# Designing a minibinder against a DUF2513 domain-containing protein

How does a binder grip a surface where greasy side chains lie among charged ones? This largely helical site on a bacterial DUF2513 domain-containing protein mixes leucine and isoleucine with lysine and glutamate, so a partner must cover hydrocarbon while leaving charges paired or in water.

Target sequence: MERDMDLVRKVLIEVEKEDSCTGIQELKVDGYSREQISYHIMILDQAGLIKAKDFSNHNGSDWKAMHLTWQGHEFLEAAKDDEVWQKAKDTIKKKGGQIAFSVLKLLLIKIMEAKYLNQ

Starting binder, 88 residues: NLDRYNLRMVRYFFRKIRRIRQTGGANALEQFRALRRELRAYRRERRREFRRRRGRGAREEEEEFDFAMDLIESFIEDEIAALIRAAA

Computed backbone of the complex, before any changes:
Amino acid sequence: MERDMDLVRKVLIEVEKEDSCTGIQELKVDGYSREQISYHIMILDQAGLIKAKDFSNHNGSDWKAMHLTWQGHEFLEAAKDDEVWQKAKDTIKKKGGQIAFSVLKLLLIKIMEAKYLNQ
Amino acid sequence: NLDRYNLRMVRYFFRKIRRIRQTGGANALEQFRALRRELRAYRRERRREFRRRRGRGAREEEEEFDFAMDLIESFIEDEIAALIRAAA
Repeated sequence: MERDMDLVRKVLIEVEKEDSCTGIQELKVDGYSREQISYHIMILDQAGLIKAKDFSNHNGSDWKAMHLTWQGHEFLEAAKDDEVWQKAKDTIKKKGGQIAFSVLKLLLIKIMEAKYLNQ
Repeated sequence: NLDRYNLRMVRYFFRKIRRIRQTGGANALEQFRALRRELRAYRRERRREFRRRRGRGAREEEEEFDFAMDLIESFIEDEIAALIRAAA
């Protein structure tokens, strides 16, 4: 299943809205299947941007997000800047979508630091 | 994985972009074009370094470097394009 950067941003936005100590019960994103959303929750947890739990069973993948991590909040601030986010997506597309999340996370955080700091 | 040198250079270029936005005035277009030349010269020098090095680690570092440089260049190109449109 391919990583969809628009879904990544949308999932992070929804998790920011609705923290849950037991897992967000109905994380829905228009135009995306439950399987796509569960996959993106899984990879965002693996990337350290959210905390999530795996409730997968015989009916399929069922990852539930709980909350953003500190790095998830910082990443989302960068992702909410439309200029930064669009340029990141365009650059990923030029590279065939092969950049690791860890690299993208560090770059976006450093860009936001440089863009908005007085130094 | 990005090294400290690459992240330091990313910070350098974005600080220069911000400085030109804040203080460039009538000279902003010329300053962004100069910054683009500086970035391209830096990319050429680092590409020569990567070619002299062999191995999988060097290739991965080159890919990460190229991504970072493409991102910076896209910001500079947008500034140039916007200033050209504003002058037209």

Every structure and outcome here is computed rather than measured. Each mutant is made from, and compared with, the working design, meaning the best so far.

## 1. Phe75→Ser

Phe75, in binder helix 3, rests against target Glu83, Val84 and Lys87. Is Phe75→Ser a gain-of-affinity edit?

No, it reduces predicted affinity. The mutant cannot be placed reliably on the target, perhaps because small, polar serine cannot replace the ring's packing.

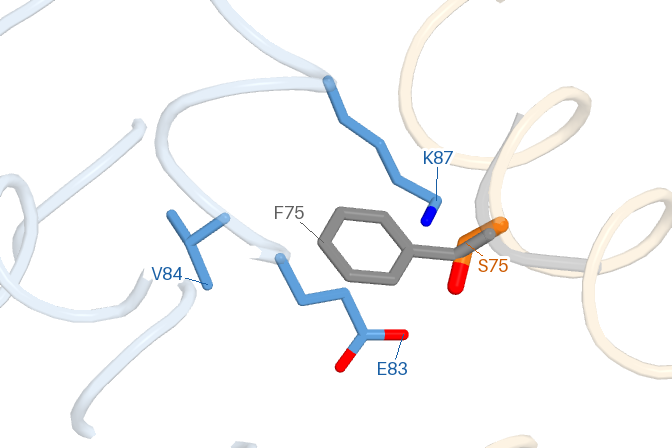
Phe75→Ser overlaid on the earlier pose, with the old side chain gray, the new one orange, and target Glu83, Val84 and Lys87 blue. Throughout, dashed lines are the polar contacts of just the one model drawn; the text goes by what most predictions agree on, which may be fewer bonds.

## 2. Leu71→His

Leu71, in binder helix 3, touches target Lys87 and Ile111. Is Leu71→His an edit you would regret ordering?

Probably; modelled binding gets worse. No dependable binding arrangement emerges, and polar histidine plausibly suits these hydrocarbon contacts poorly.

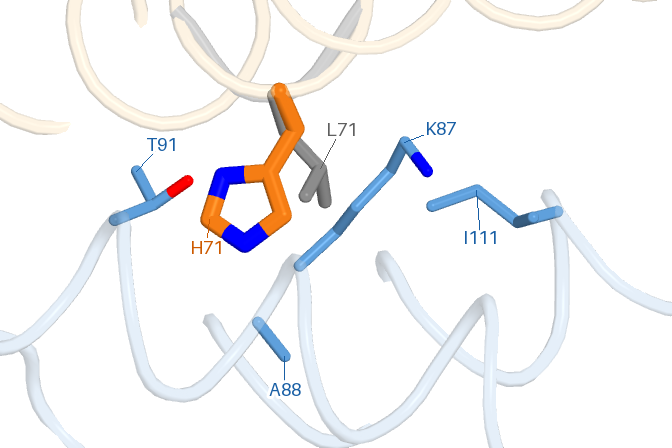
Leu71→His overlaid on the earlier pose, beside target Lys87, Thr91 and Ile111.

## 3. Phe14→Leu

Phe14, in binder helix 1, lies against target Ile111 and Ala114. Would Phe14→Leu make the binder better?

Probably not; the prediction looks worse. The binder's placement becomes uncertain, suggesting that this design relies on the ring's contacts.

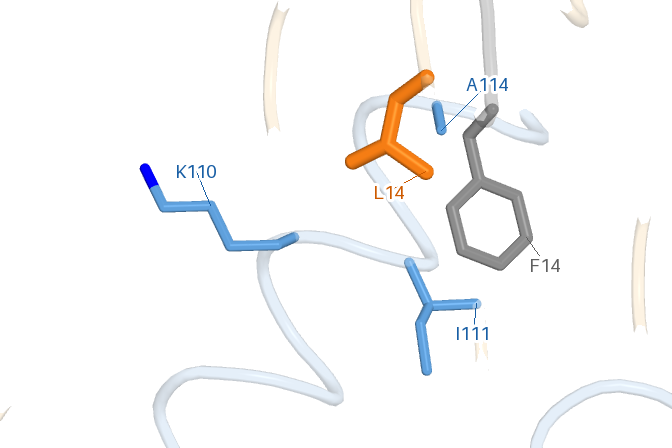
Phe14→Leu beside target Lys110, Ile111 and Ala114.

## 4. Tyr5→Arg

Tyr5, in binder helix 1, makes no consistent target contact. Is Tyr5→Arg a help, a hindrance or neither?

A predicted help, and it joins the working design. Arg5 also lacks a lasting contact. Binder Val10 now meets target Lys110, but the contacts offer no direct explanation for the gain.

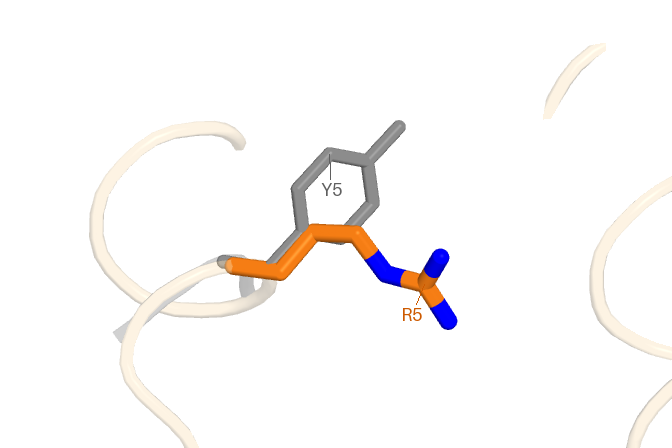
Tyr5→Arg, with no target residue near enough to draw.

## 5. Arg18→Phe

Arg18, in binder helix 1, hydrogen-bonds to the backbone of target Ala114. Does the binder bind better with Arg18→Phe?

Yes, far better by prediction, and the edit is kept. Phe18 settles against target Ile111, Ala114 and Lys115, while binder Arg15 reaches Ala114 and binder Val10 leaves target Lys110. The ring probably shields hydrocarbon from water, and removing a positive charge near Lys115 may also help.

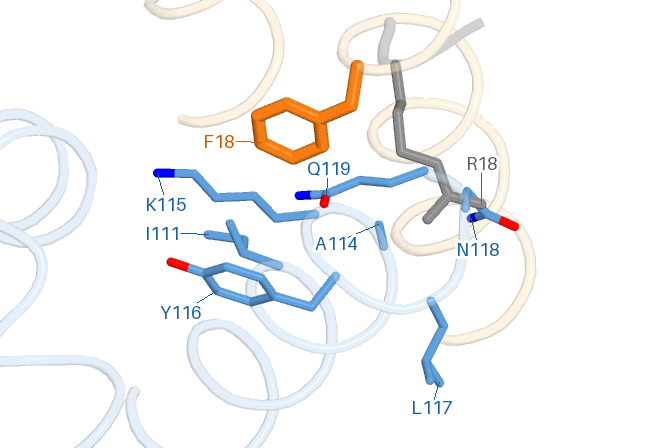
Arg18→Phe beside target Ile111, Ala114, Lys115 and Asn118.

## 6. Phe18→Leu

Binder Phe18 now covers target Ile111, Ala114 and Lys115. What is Phe18→Leu likely to do to binding?

It is expected to diminish it, so Phe18 stays. Leu18 retains only Lys115, and other helix 1 contacts shift. Leucine is hydrophobic but apparently too small to span this patch.

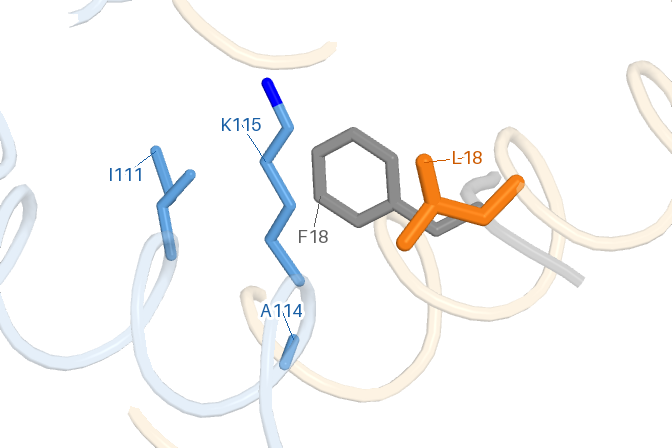
Phe18→Leu beside target Ile111, Ala114 and Lys115.

## 7. Phe67→Met

Phe67, in binder helix 3, nestles among target Thr91, Ile92, Lys95, Ile99, Leu104 and Leu107. Does Phe67→Met raise affinity?

No, predicted affinity falls sharply. Met67 loses Leu104 and Leu107, and binder Leu71 also loses Leu107. A slender, flexible chain probably fills this pocket less completely than a broad ring.

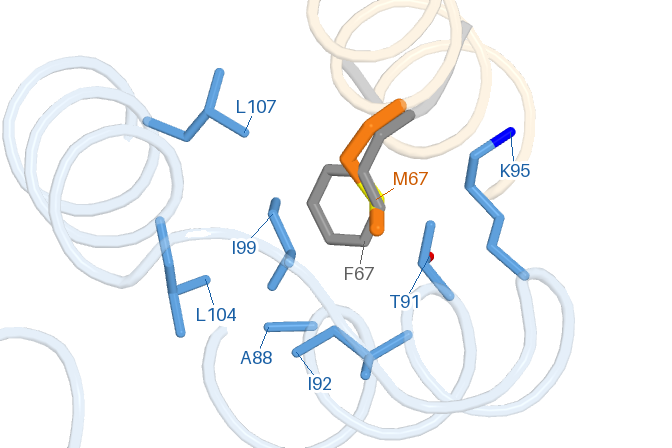
Phe67→Met among target Thr91, Ile92, Lys95, Ile99, Leu104 and Leu107.

## 8. Asp66→Glu

Asp66, in binder helix 3, only grazes target Lys95. Would you regret ordering Asp66→Glu?

Not really; computed binding is about the same, and Asp66 stays. Glu66 likewise just brushes Lys95, as befits a similar acid at the periphery. Binder Ala68 and Leu71 lose touch with target Leu107 without evident cost.

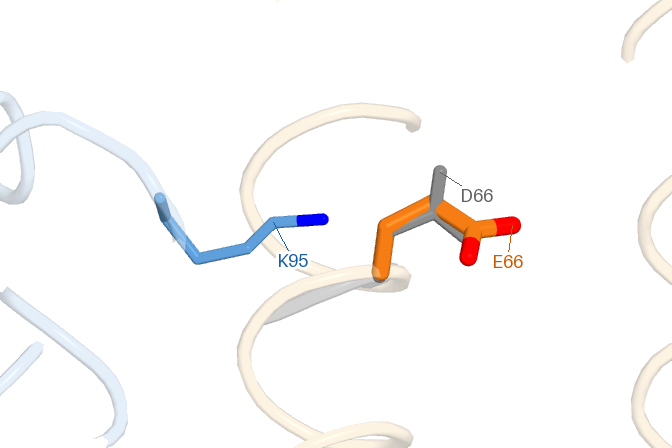
Asp66→Glu beside target Lys95.

## 9. Leu2→Val

Leu2, in a binder loop, touches target Val103 and Leu107. Would Leu2→Val improve the binder?

Probably not; the prediction looks unchanged, so Leu2 remains. Val2 keeps Val103 and trades Leu107 for target Leu106, while binder Val10 and Leu71 also leave Leu107. The loop may accommodate either hydrophobic side chain.

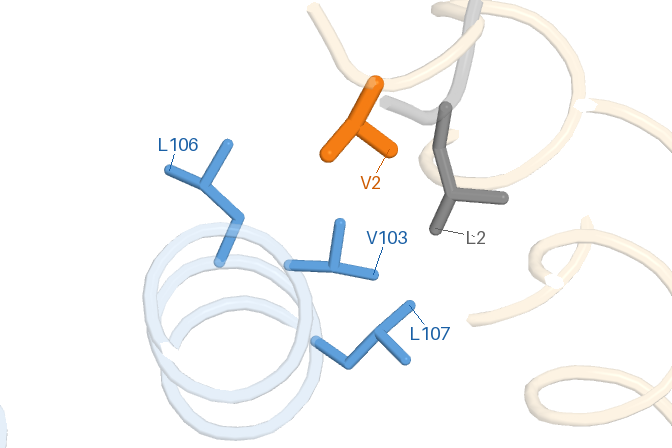
Leu2→Val beside target Val103, Leu106 and Leu107.

## 10. Phe67→Ile

Binder Phe67 spans the target pocket from Thr91 and Ile92 to Leu104 and Leu107. What is the verdict on Phe67→Ile: help, hindrance or neither?

A large predicted hindrance. Ile67 touches only target Lys95 and Ile99, and binder Leu71 loses Leu107. The shorter, branched chain seems unable to reach across the pocket.

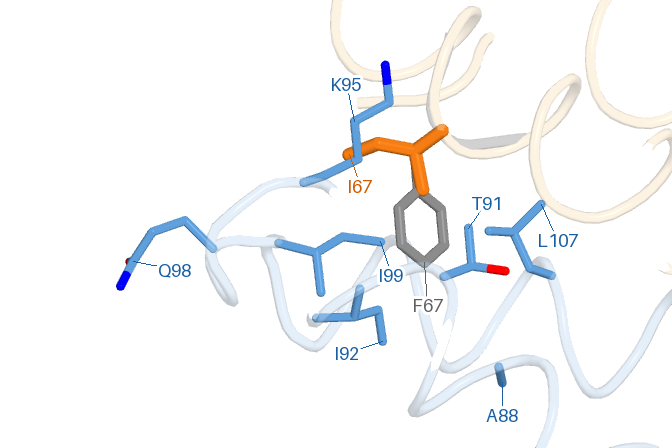
Phe67→Ile among target Thr91, Ile92, Lys95, Ile99 and Leu107.

## 11. Leu71→Phe

Binder Leu71 now sits against target Lys87, Thr91, Leu107 and Ile111. Does the binder hold the target better with Leu71→Phe?

No, modelled binding is far worse. Phe71 gains target Ala88 but loses Leu107. Other mutants lose that contact harmlessly, so an awkward fit of the bulkier ring is the likelier cause.

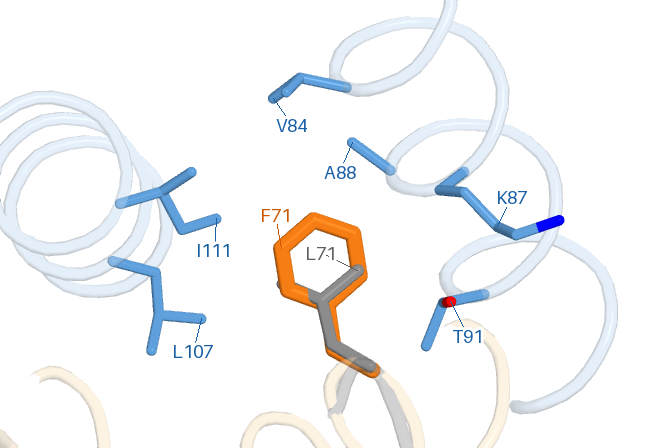
Leu71→Phe among target Lys87, Ala88, Thr91, Leu107 and Ile111.

## 12. Phe18→His

Binder Phe18 lies across target Ile111, Ala114 and Lys115. How is Phe18→His likely to affect binding?

It is predicted to weaken it greatly. His18 merely skims Ala114 and Lys115, though binder Arg11 picks up target Lys110. Together with the leucine result, this suggests the patch needs both size and hydrophobicity.

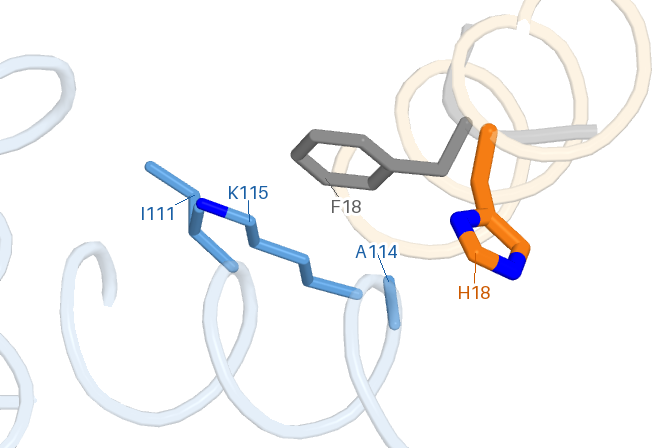
Phe18→His beside target Ile111, Ala114 and Lys115.

## 13. Phe14→Leu

In the current working design, binder Phe14 touches target Ile111. Is Phe14→Leu a gain-of-affinity edit here?

Yes, predicted affinity improves, and the edit is carried forward. Leu14 contacts target Lys110 as well as Ile111. Binder Ser74 gains target Lys87, binder Phe75 shifts from target Val84 to Ile111, and binder Leu7 leaves Lys110.

The same edit hurts the starting design, which lacks Arg5 and Phe18. Possibly Phe18 now anchors helix 1, freeing a smaller residue at 14 to improve the fit.

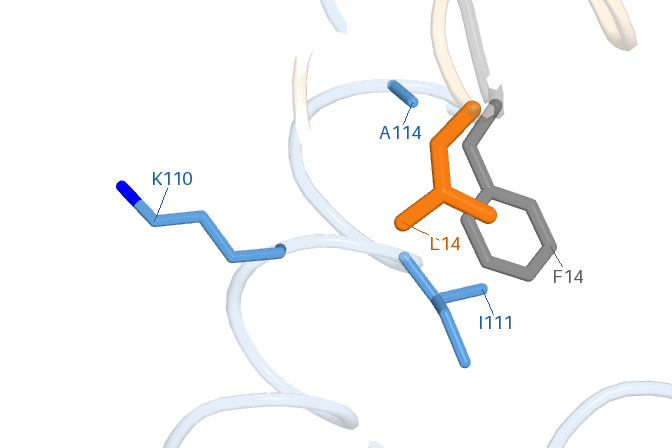
Phe14→Leu beside target Lys110, Ile111 and Ala114.

## 14. Phe67→Glu

Binder Phe67 still occupies the pocket that includes target Ile92, Lys95, Ile99, Leu104 and Leu107. Is Phe67→Glu an order you would regret?

Probably; computed binding gets much worse. No trustworthy complex emerges. Burying a carboxylate among hydrophobic residues presumably costs more than pairing with Lys95 could repay.

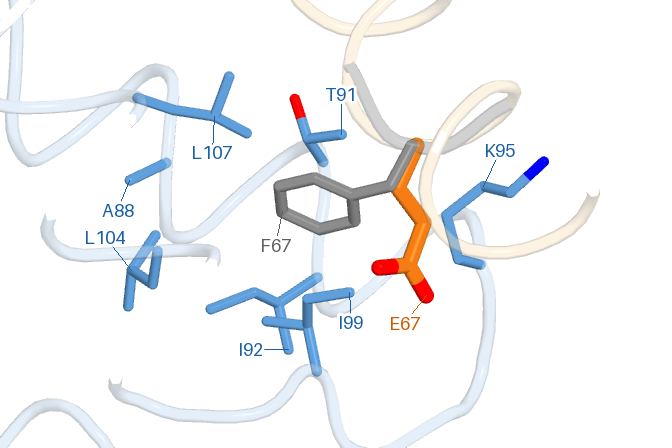
Phe67→Glu overlaid on the earlier pose, among target Ile92, Lys95, Ile99, Leu104 and Leu107.

## 15. Asp70→Glu

Asp70, in binder helix 3, forms a salt bridge with target Lys95. Would Asp70→Glu make a better binder?

Probably not; predicted binding looks unchanged, and Asp70 stays. Glu70 touches target Thr91, Lys94 and Lys95 and moves the bridge to Lys94, while binder Leu71 loses target Leu107. The exchange of lysine partners appears roughly even.

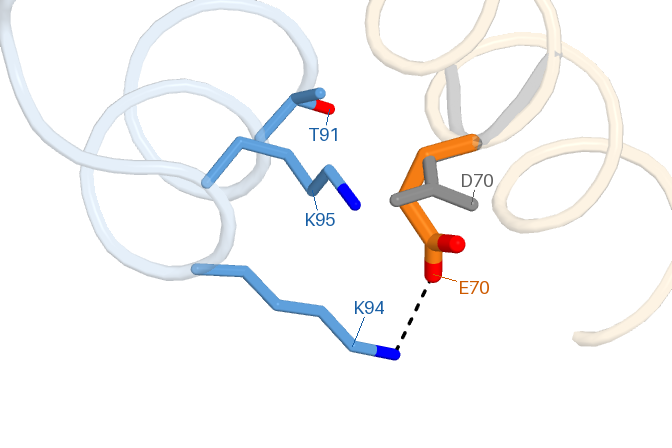
Asp70→Glu beside target Thr91, Lys94 and Lys95.

## 16. Arg15→Glu

Arg15, in binder helix 1, leans on target Asn118. Does Arg15→Glu help binding, hinder it or neither?

Neither, really, in the prediction, so Arg15 remains. Glu15 hydrogen-bonds to Asn118, whose neutral amide can plausibly partner either charge.

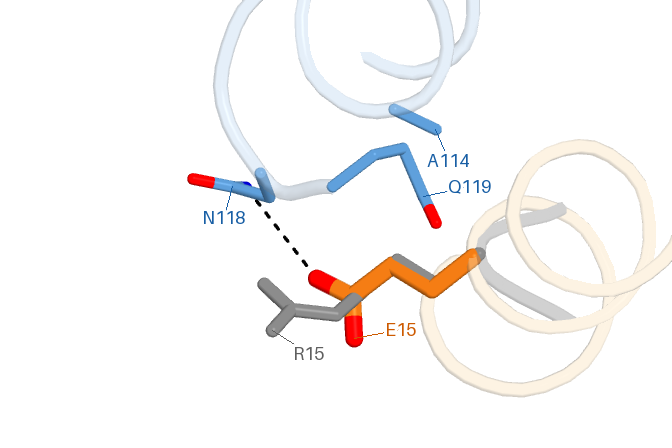
Arg15→Glu beside target Ala114, Asn118 and Gln119.

## 17. Phe75→Val

Binder Phe75 now presses against target Glu83, Lys87 and Ile111. Does the binder bind better with Phe75→Val?

No, it is predicted to bind far worse, and its position on the target becomes uncertain. Since hydrophobic valine and polar serine both lose, the ring's size probably matters.

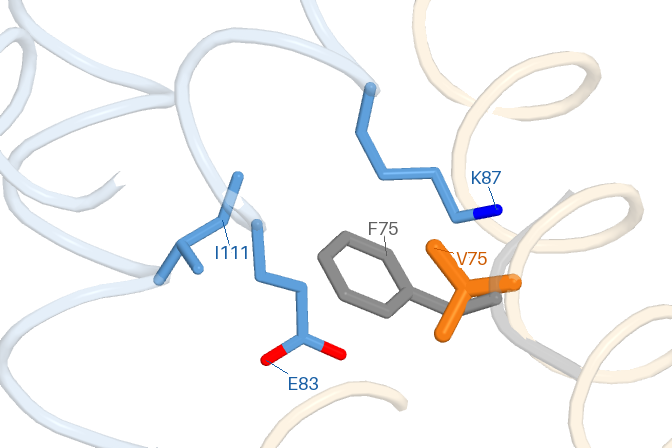
Phe75→Val overlaid on the earlier pose, beside target Glu83, Lys87 and Ile111.

## What this target wants

The best design is mutant 13, which carries Tyr5→Arg, Arg18→Phe and Phe14→Leu. Its interface is confidently modelled, and its predicted binding is far better than the starting design's.

Final sequence: NLDRRNLRMVRYFLRKIFRIRQTGGANALEQFRALRRELRAYRRERRREFRRRRGRGAREEEEEFDFAMDLIESFIEDEIAALIRAAA

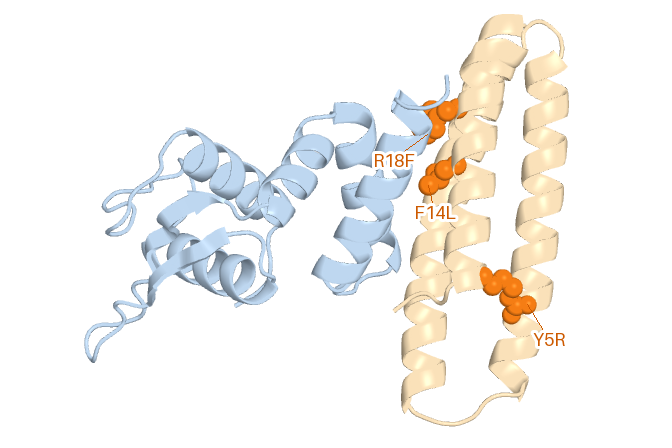
The final complex, with the target pale blue, the binder pale orange, and edited side chains Arg5, Leu14 and Phe18 as orange spheres.

The predictions favor a closely fitted hydrophobic core built from binder helices 1 and 3. On helix 3, they favor Phe67 in the pocket reaching target Leu104 and Leu107, Leu71 against target Thr91 and Ile111, and Phe75 beside target Glu83 and Lys87. On helix 1, they favor Phe18 over target Ile111, Ala114 and Lys115. Arg5 helps for unclear reasons, and leucine is preferred at 14 once Arg5 and Phe18 are present.

Around this core, binder Arg21, Asp70 and Asp78 form modelled salt bridges with target Glu83, Lys95 and Lys87, respectively, though no mutant tests removing those charges. The edits at binder positions 2, 15, 66 and 70 make little difference.

The predictions argue against smaller or more polar replacements for the binder's rings at 18, 67 and 75, and against a ring at 71. At these positions, they favor side chains that match the target in shape as well as hydrophobicity.